The surface this binder covers is a broad patch of helix that runs into a neighbouring strand. Its middle is greasy, with leucine, valine, tryptophan and phenylalanine side chains, while acidic residues are scattered around the rim. In general, a patch like that offers two kinds of grip: oily side chains can bury themselves against the middle, and positively charged ones can pair with the acids.

The target is a Dabb family protein from Bacteroidota, and the sequence used here may be just one of its domains. The binder is a minibinder of 87 residues. Every structure below, and every gain, loss or tie, is a computed estimate and not a measurement.

Target sequence: MVIFNLPYQEGSVEARTFLEDGTRILTAIPVVRNFQAFKQVSKKNDFQYGFSMVFANQDDYDIYNQHPDHVAFVQERWLKEVTDFLEIDLNRHH
Starting binder: SEQVELVYFLLQIMSKEEQKAFLDWLSERGIIDEEEEEELRELLRSRDREDRREAAELLAEILEKSGYPTFREIKELFMEFMEELNQ

Modelled complex:
Amino acid sequence: MVIFNLPYQEGSVEARTFLEDGTRILTAIPVVRNFQAFKQVSKKNDFQYGFSMVFANQDDYDIYNQHPDHVAFVQERWLKEVTDFLEIDLNRHH
Amino acid sequence: SEQVELVYFLLQIMSKEEQKAFLDWLSERGIIDEEEEEELRELLRSRDREDRREAAELLAEILEKSGYPTFREIKELFMEFMEELNQ
Repeated sequence: MVIFNLPYQEGSVEARTFLEDGTRILTAIPVVRNFQAFKQVSKKNDFQYGFSMVFANQDDYDIYNQHPDHVAFVQERWLKEVTDFLEIDLNRHH
Repeated sequence: SEQVELVYFLLQIMSKEEQKAFLDWLSERGIIDEEEEEELRELLRSRDREDRREAAELLAEILEKSGYPTFREIKELFMEFMEELNQ
């Protein structure tokens, strides 16, 4: 999971387009499961948005990180538009 | 910090070969010395996530001291490397 900010006004075309493009591109990567995009509702932090996804194992996560479509999205969109972010990686307890 | 999170993320999207090339490139530019490069390589070779995060913390600190203290400057440095790599 990653939580992040954009430089656009909340509800703007630019913010919506980023979330839609991220959803479309990242969901298409075969190892990515249960992709969801979110808007912040908590007052306990200042991050506006979130992307959530699930991987079967560490190897699939590594495939995702180095997948050409993920790397292209990072270089062309993420690094240009995201102002700050925090990644949260969790395993199921068992 | 946001700088450490950015450095960690950038390192994770690189292959092991690209990580080596990146560290060599930083060394050629005088940003890291031989001791720092070897320490970073050792940490990045580990399968332990904590060691890879420690590498990101160390590199972010070095970049700050070398004139790349901000999120933007780190992004620009990485983009410059990727341009040279894709030649």

On the target, the covered patch takes in helix residues from Gln58 to Lys80, then Val82, the strand from Thr83 to Glu87, and Asp89. The starting binder has no confident predicted placement on it, so its contacts can't be read. Each round makes one or two swaps in the working design, and a swap is kept only if the result is predicted to be better.

How would you characterise the binding outcome of Glu2Pro, near the start of the binder's helix 1?

Result: unchanged binding, by prediction. The working design stays as it is. The swap trades a negatively charged side chain for a small, uncharged, rigid one. Neither version settles into a confident placement, so there are no contacts to explain the tie.

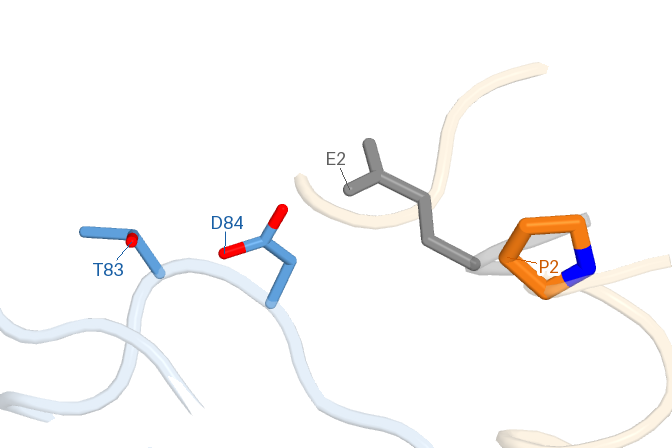
Glu2Pro on the binder, with the old side chain in gray, the new one in orange and the target's Thr83 and Asp84 in blue. Each close-up shows one of several predicted models, with close polar atoms joined by dashes; the description keeps to bonds found in a majority of the models.

How would you rate Met14Asn as a modification to the binder's binding? Met14 sits in the loop just after helix 1.

Result: harmful, most likely, so Met14 stays. Asparagine is polar where methionine is oily, and losing that greasy character may be what hurts. This is only an inference from the chemistry, since neither version has a placement clear enough to show what residue 14 touches.

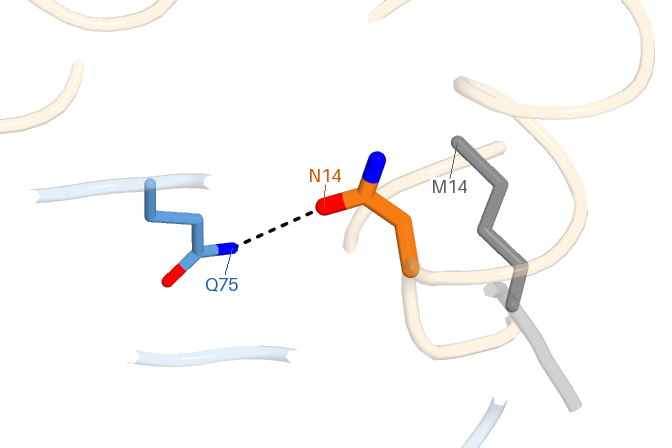
Met14Asn on the binder, beside the target's Gln75.

Should the Phe71Tyr variant, changed in helix 5, be considered a downgrade from the working design?

Result: no, the prediction calls it essentially a lateral move, and Phe71 is kept. The two side chains are close relatives: both are aromatic, and tyrosine adds one hydroxyl group. That similarity may be why little changes, though again there is no confident placement to check it against.

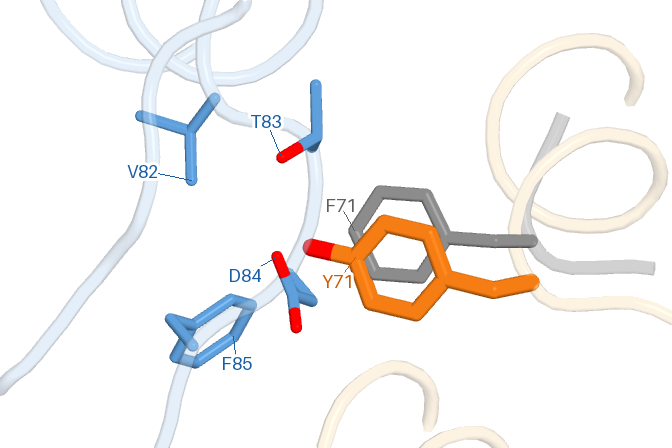
Phe71Tyr on the binder, near the target's Val82, Thr83, Asp84 and Phe85.

Would ordering Glu5Arg, in helix 1, give a better binder than the working design?

Result: no, a worse binder is expected, and Glu5 stays. The swap reverses the charge from negative to positive. With acids nearby on the target, arginine might have looked attractive, but the prediction goes the other way. Without a confident placement before or after, the reason stays open.

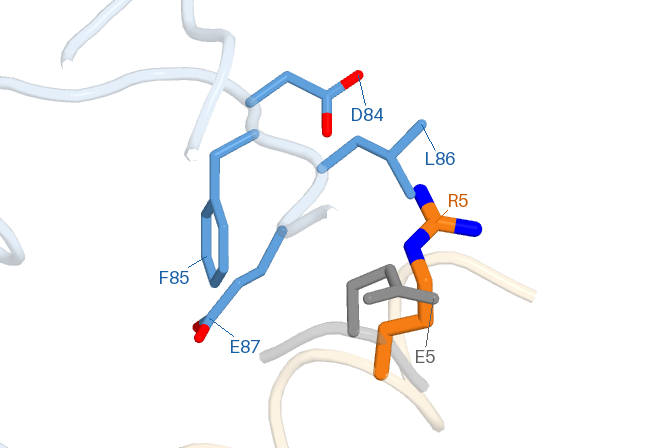
Glu5Arg on the binder, facing the target's Asp84, Phe85, Leu86 and Glu87.

A colleague wants this one checked: is the Phe9Leu version, changed in the middle of helix 1, a better binder than the working design?

Result: yes, it is predicted to be the better binder, and by a large margin. Leu9 joins the working design. The complex now has a confident placement, in which Leu9 nestles against the target's Val74 and Phe85. Leucine is as greasy as phenylalanine but smaller, so it may simply fit this spot better. Phe9 had no readable contacts, so the comparison can't be made directly.

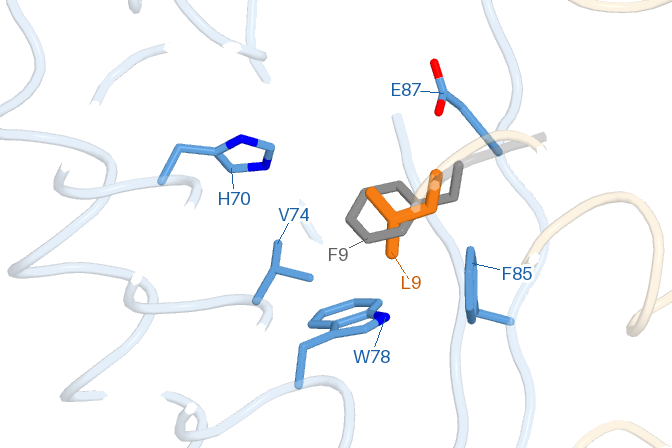
Phe9Leu on the binder, with the target's His70, Val74, Trp78, Phe85 and Glu87.

How would you characterise the binding outcome of Arg49His, in helix 4?

Result: unchanged binding, according to the prediction, so Arg49 remains. Arg49 hydrogen-bonds to the target's Gln58, lies against Tyr61 and forms a salt bridge with Asp89. His49 gives up the salt bridge but rests on Gln58 and Tyr61 and hydrogen-bonds to Asp62. One set of polar contacts seems to stand in for the other.

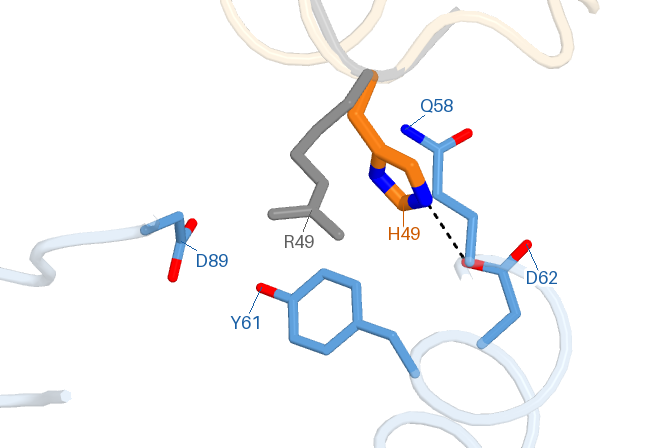
Arg49His on the binder, among the target's Gln58, Tyr61, Asp62 and Asp89.

How would you rate Phe71Met, back at the helix 5 position, as a modification to the binder's binding?

Result: beneficial, most likely, and Met71 is carried forward. The contacts don't explain why. Phe71 leans on the target's Thr83 and Phe85, while Met71 only grazes Thr83. The predicted gain therefore comes with less visible contact at this position, a reminder that more touching doesn't always mean a better prediction.

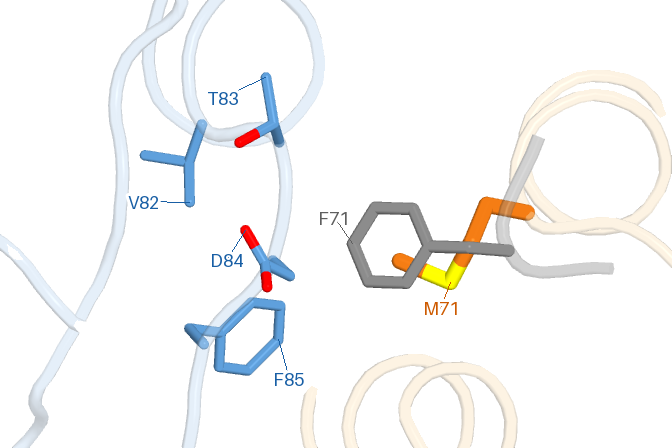
Phe71Met on the binder, near the target's Val82, Thr83, Asp84 and Phe85.

Should the Leu6Val variant, changed in helix 1, be considered a downgrade from the working design?

Result: yes, a downgrade is predicted, and Leu6 stays. Both side chains lightly brush the same two target residues, Leu79 and Phe85. Valine is the smaller of the two, so it may offer a little less greasy surface here, but the contacts themselves show no difference.

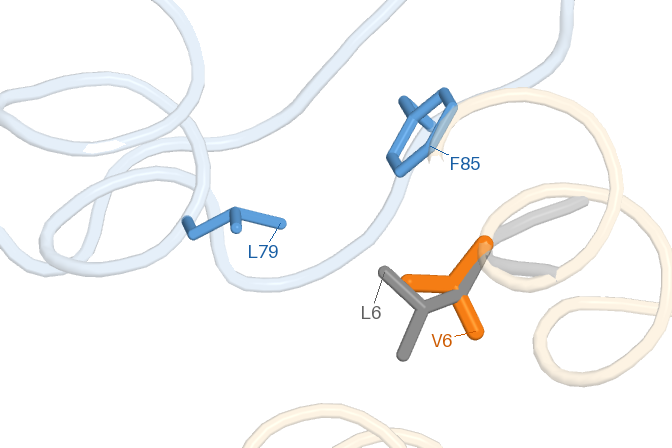
Leu6Val on the binder, next to the target's Leu79 and Phe85.

Would ordering Gln12Met, near the end of helix 1, give a better binder than the working design?

Result: yes, a better binder is expected, and Met12 is kept. Gln12 and Met12 both rest against the target's Asn65, so the local contact looks the same. Elsewhere, the binder's Arg49 now also lies against Asp89. Methionine is oilier than glutamine, which may help, but the contacts give only thin support for that.

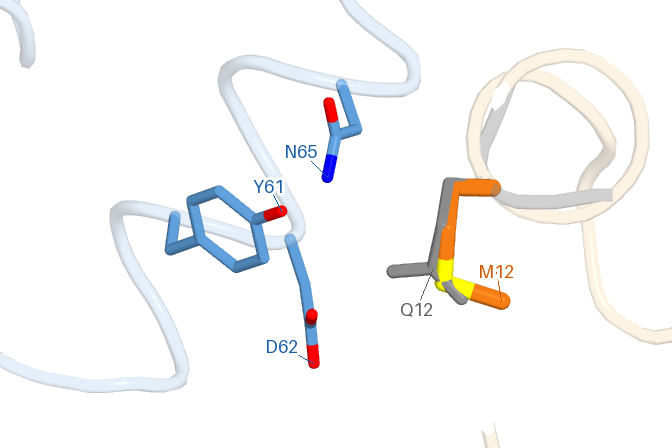
Gln12Met on the binder, with the target's Tyr61, Asp62 and Asn65.

Another one to double-check: is the Ser15Tyr version, changed in the loop after helix 1, a better binder than the working design?

Result: no, it is predicted to be the poorer binder, and Ser15 stays. On contacts alone this is a surprise. Ser15 only skims the target's Gln66, whereas Tyr15 rests against it and its side chain hydrogen-bonds to the Gln66 backbone. Tyrosine is much bulkier, and that bulk may carry a cost the contacts don't show.

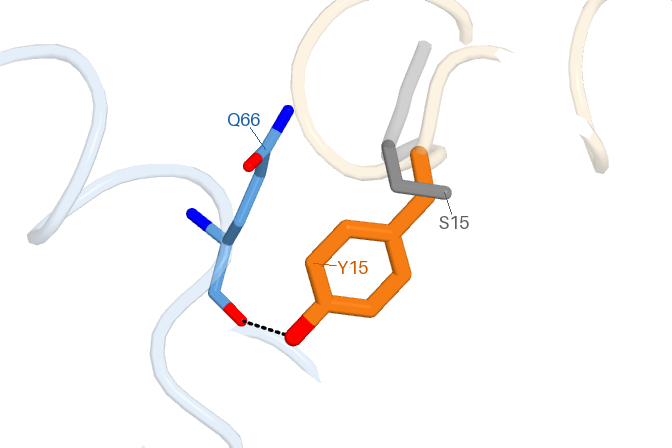
Ser15Tyr on the binder, beside the target's Gln66.

How would you characterise the binding outcome of Arg52Ala, in helix 4?

Result: impaired binding, by prediction, so Arg52 stays. Arg52 forms a salt bridge with the target's Asp62. Alanine is small and uncharged, and it makes no lasting contact with the target. Losing that pairing of opposite charges is the likely reason for the drop.

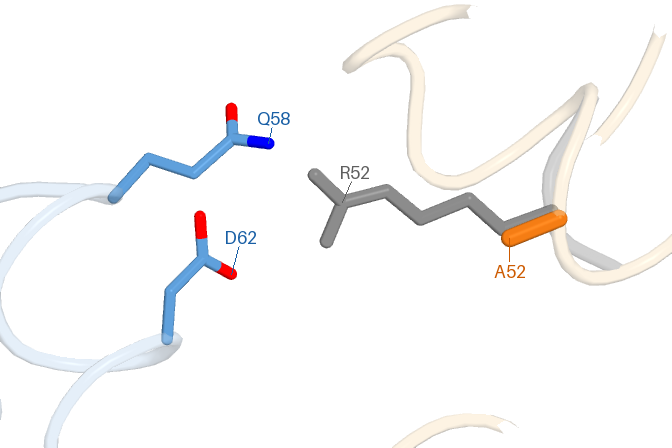
Arg52Ala on the binder, near the target's Gln58 and Asp62.

How would you rate Glu5Leu, in helix 1, as a modification to the binder's binding?

Result: harmful, most likely, and by a large margin. Glu5 is kept. Its side chain rests on the target's Phe85 and Leu86 and hydrogen-bonds to the backbone of Glu87. Leu5 keeps the packing but, being nonpolar, can't make that hydrogen bond, which probably matters. Other contacts shift too: Leu9 comes away from Phe85 and Arg47 loses a salt bridge with Asp59. New contacts from Met12, Met71 and Lys75 don't make up for it in the prediction.

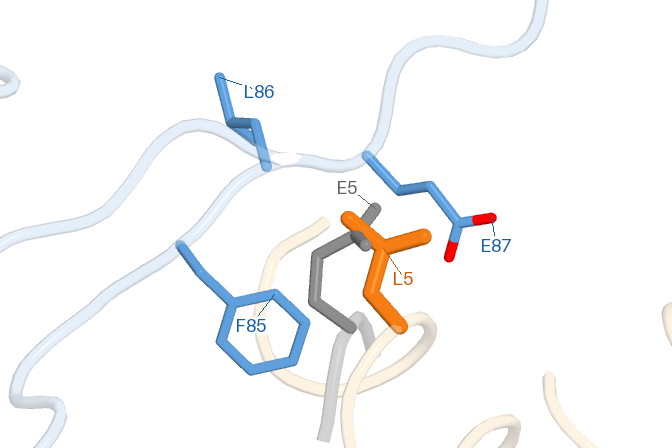
Glu5Leu on the binder, against the target's Phe85, Leu86 and Glu87.

Should the variant carrying both Arg47Ile, in a loop, and Arg52His, in helix 4, be considered a downgrade from the working design?

Result: yes, a large downgrade is predicted, and both arginines stay. Arg47 forms a salt bridge with the target's Asp59, and Arg52 forms one with Asp62. Neither replacement keeps a lasting contact, so two charge pairs vanish together, which likely explains the fall. The round can't say how much each swap contributes.

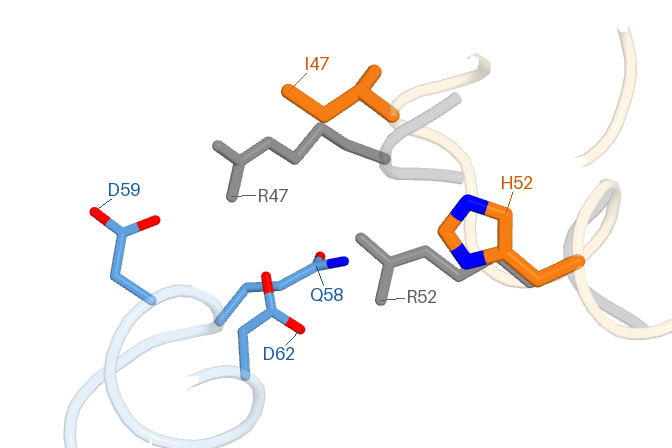
Arg47Ile and Arg52His on the binder, with the target's Gln58, Asp59 and Asp62.

Would ordering Met79Phe together with Met82Leu, both in helix 5, give a better binder than the working design?

Result: yes, a better binder is expected, and both swaps are carried forward. The binder's Met79 has no lasting contact with the target, while Phe79 rests against the target's Leu79. Met82 only brushes the target's Gln75, while Leu82 sits firmly against it. The added greasy contact may account for the gain, but the credit can't be divided between the two.

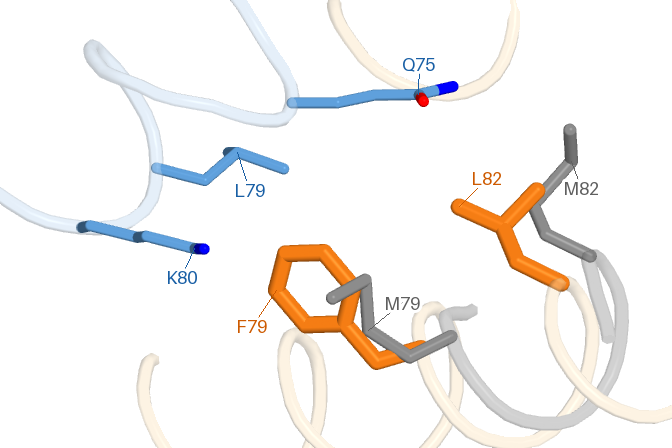
Met79Phe and Met82Leu on the binder, near the target's Gln75, Leu79 and Lys80.

One more request for a second opinion: is the Tyr8Asn version, changed in helix 1, a better binder than the working design?

Result: no, it is predicted to be the poorer binder, and Tyr8 stays. Tyr8 lightly touches the target's Tyr61 and Glu87. Asparagine is smaller and not aromatic, and it reaches neither in any lasting way. Even a light contact may be worth having here.

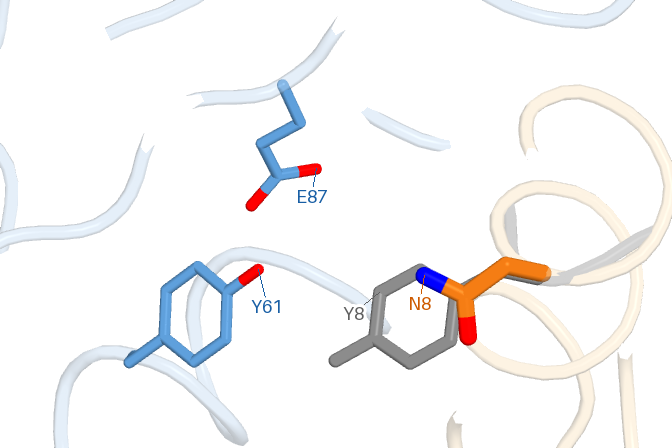
Tyr8Asn on the binder, beside the target's Tyr61 and Glu87.

How would you characterise the binding outcome of Leu9Tyr combined with Arg47Tyr, one in helix 1 and the other in a loop?

Result: severely impaired binding, by prediction, so Leu9 and Arg47 both stay. In the working design, Leu9 nestles against the target's Val74 and Phe85, and Arg47 pairs with Asp59. With both tyrosines in place, the confident placement disappears. Tyrosine is bulkier than leucine and lacks arginine's charge, so either swap could be to blame, and this round can't separate them.

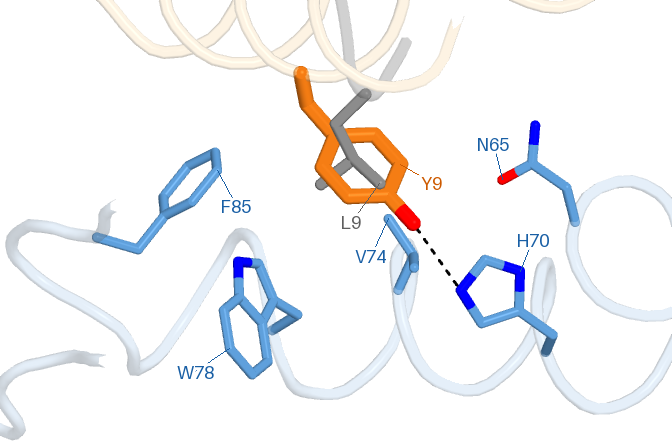
Leu9Tyr on the binder, with the target's Asn65, His70, Val74, Trp78 and Phe85.

The best design overall is therefore the working design as it now stands. It differs from the start by Phe9Leu, Gln12Met, Phe71Met, Met79Phe and Met82Leu, and it is predicted to be far better than the start, with a confident interface.

Final binder: SEQVELVYLLLMIMSKEEQKAFLDWLSERGIIDEEEEEELRELLRSRDREDRREAAELLAEILEKSGYPTMREIKELFFEFLEELNQ

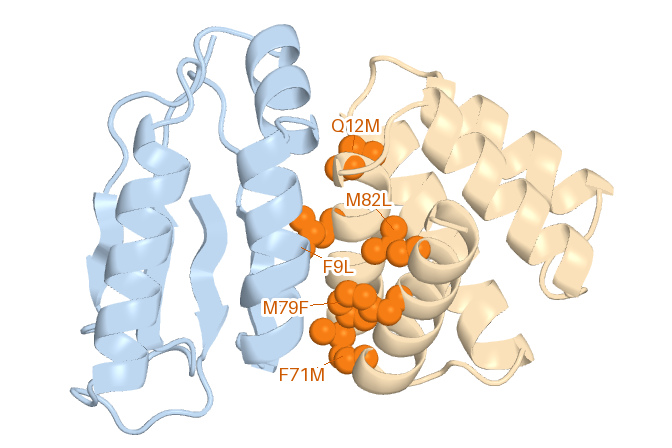
The whole final complex, with the target in pale blue, the binder in pale orange and the side chains that differ from the start as orange spheres.

What does this target want from a binder? The predictions favor a greasy core first. Leu9 sits against the target's Val74 and Phe85, with Ile13 also on Val74. Leu10, Phe78 and Phe79 gather on the target's Leu79, and Leu82 rests on Gln75. At position 9 the predictions favor leucine over phenylalanine, and probably over tyrosine, though tyrosine was only tried alongside another swap.

Around that core, they favor positive charge facing the target's acids. Arg52 pairs with Asp62, and losing it is predicted to hurt. Arg47 pairs with Asp59 and looks worth keeping, though it was never tested alone. Position 49 is more forgiving, since histidine is predicted to match arginine there.

Glu5 is the exception to the charge rule: it is predicted to beat both arginine and leucine, and its hydrogen bond to the backbone of Glu87 is a plausible reason. Methionine is favored at positions 12, 14 and 71, although the contacts explain little of that at 71.

As for what to avoid, the predictions speak against trimming Leu6 or Tyr8, putting a bulky tyrosine at position 15, and stripping charge from the arginines that face Asp59 and Asp62. Glu2 lies close to the target's Asp84, a pairing of like charges, yet replacing it with proline brought no predicted gain when tried on the starting design.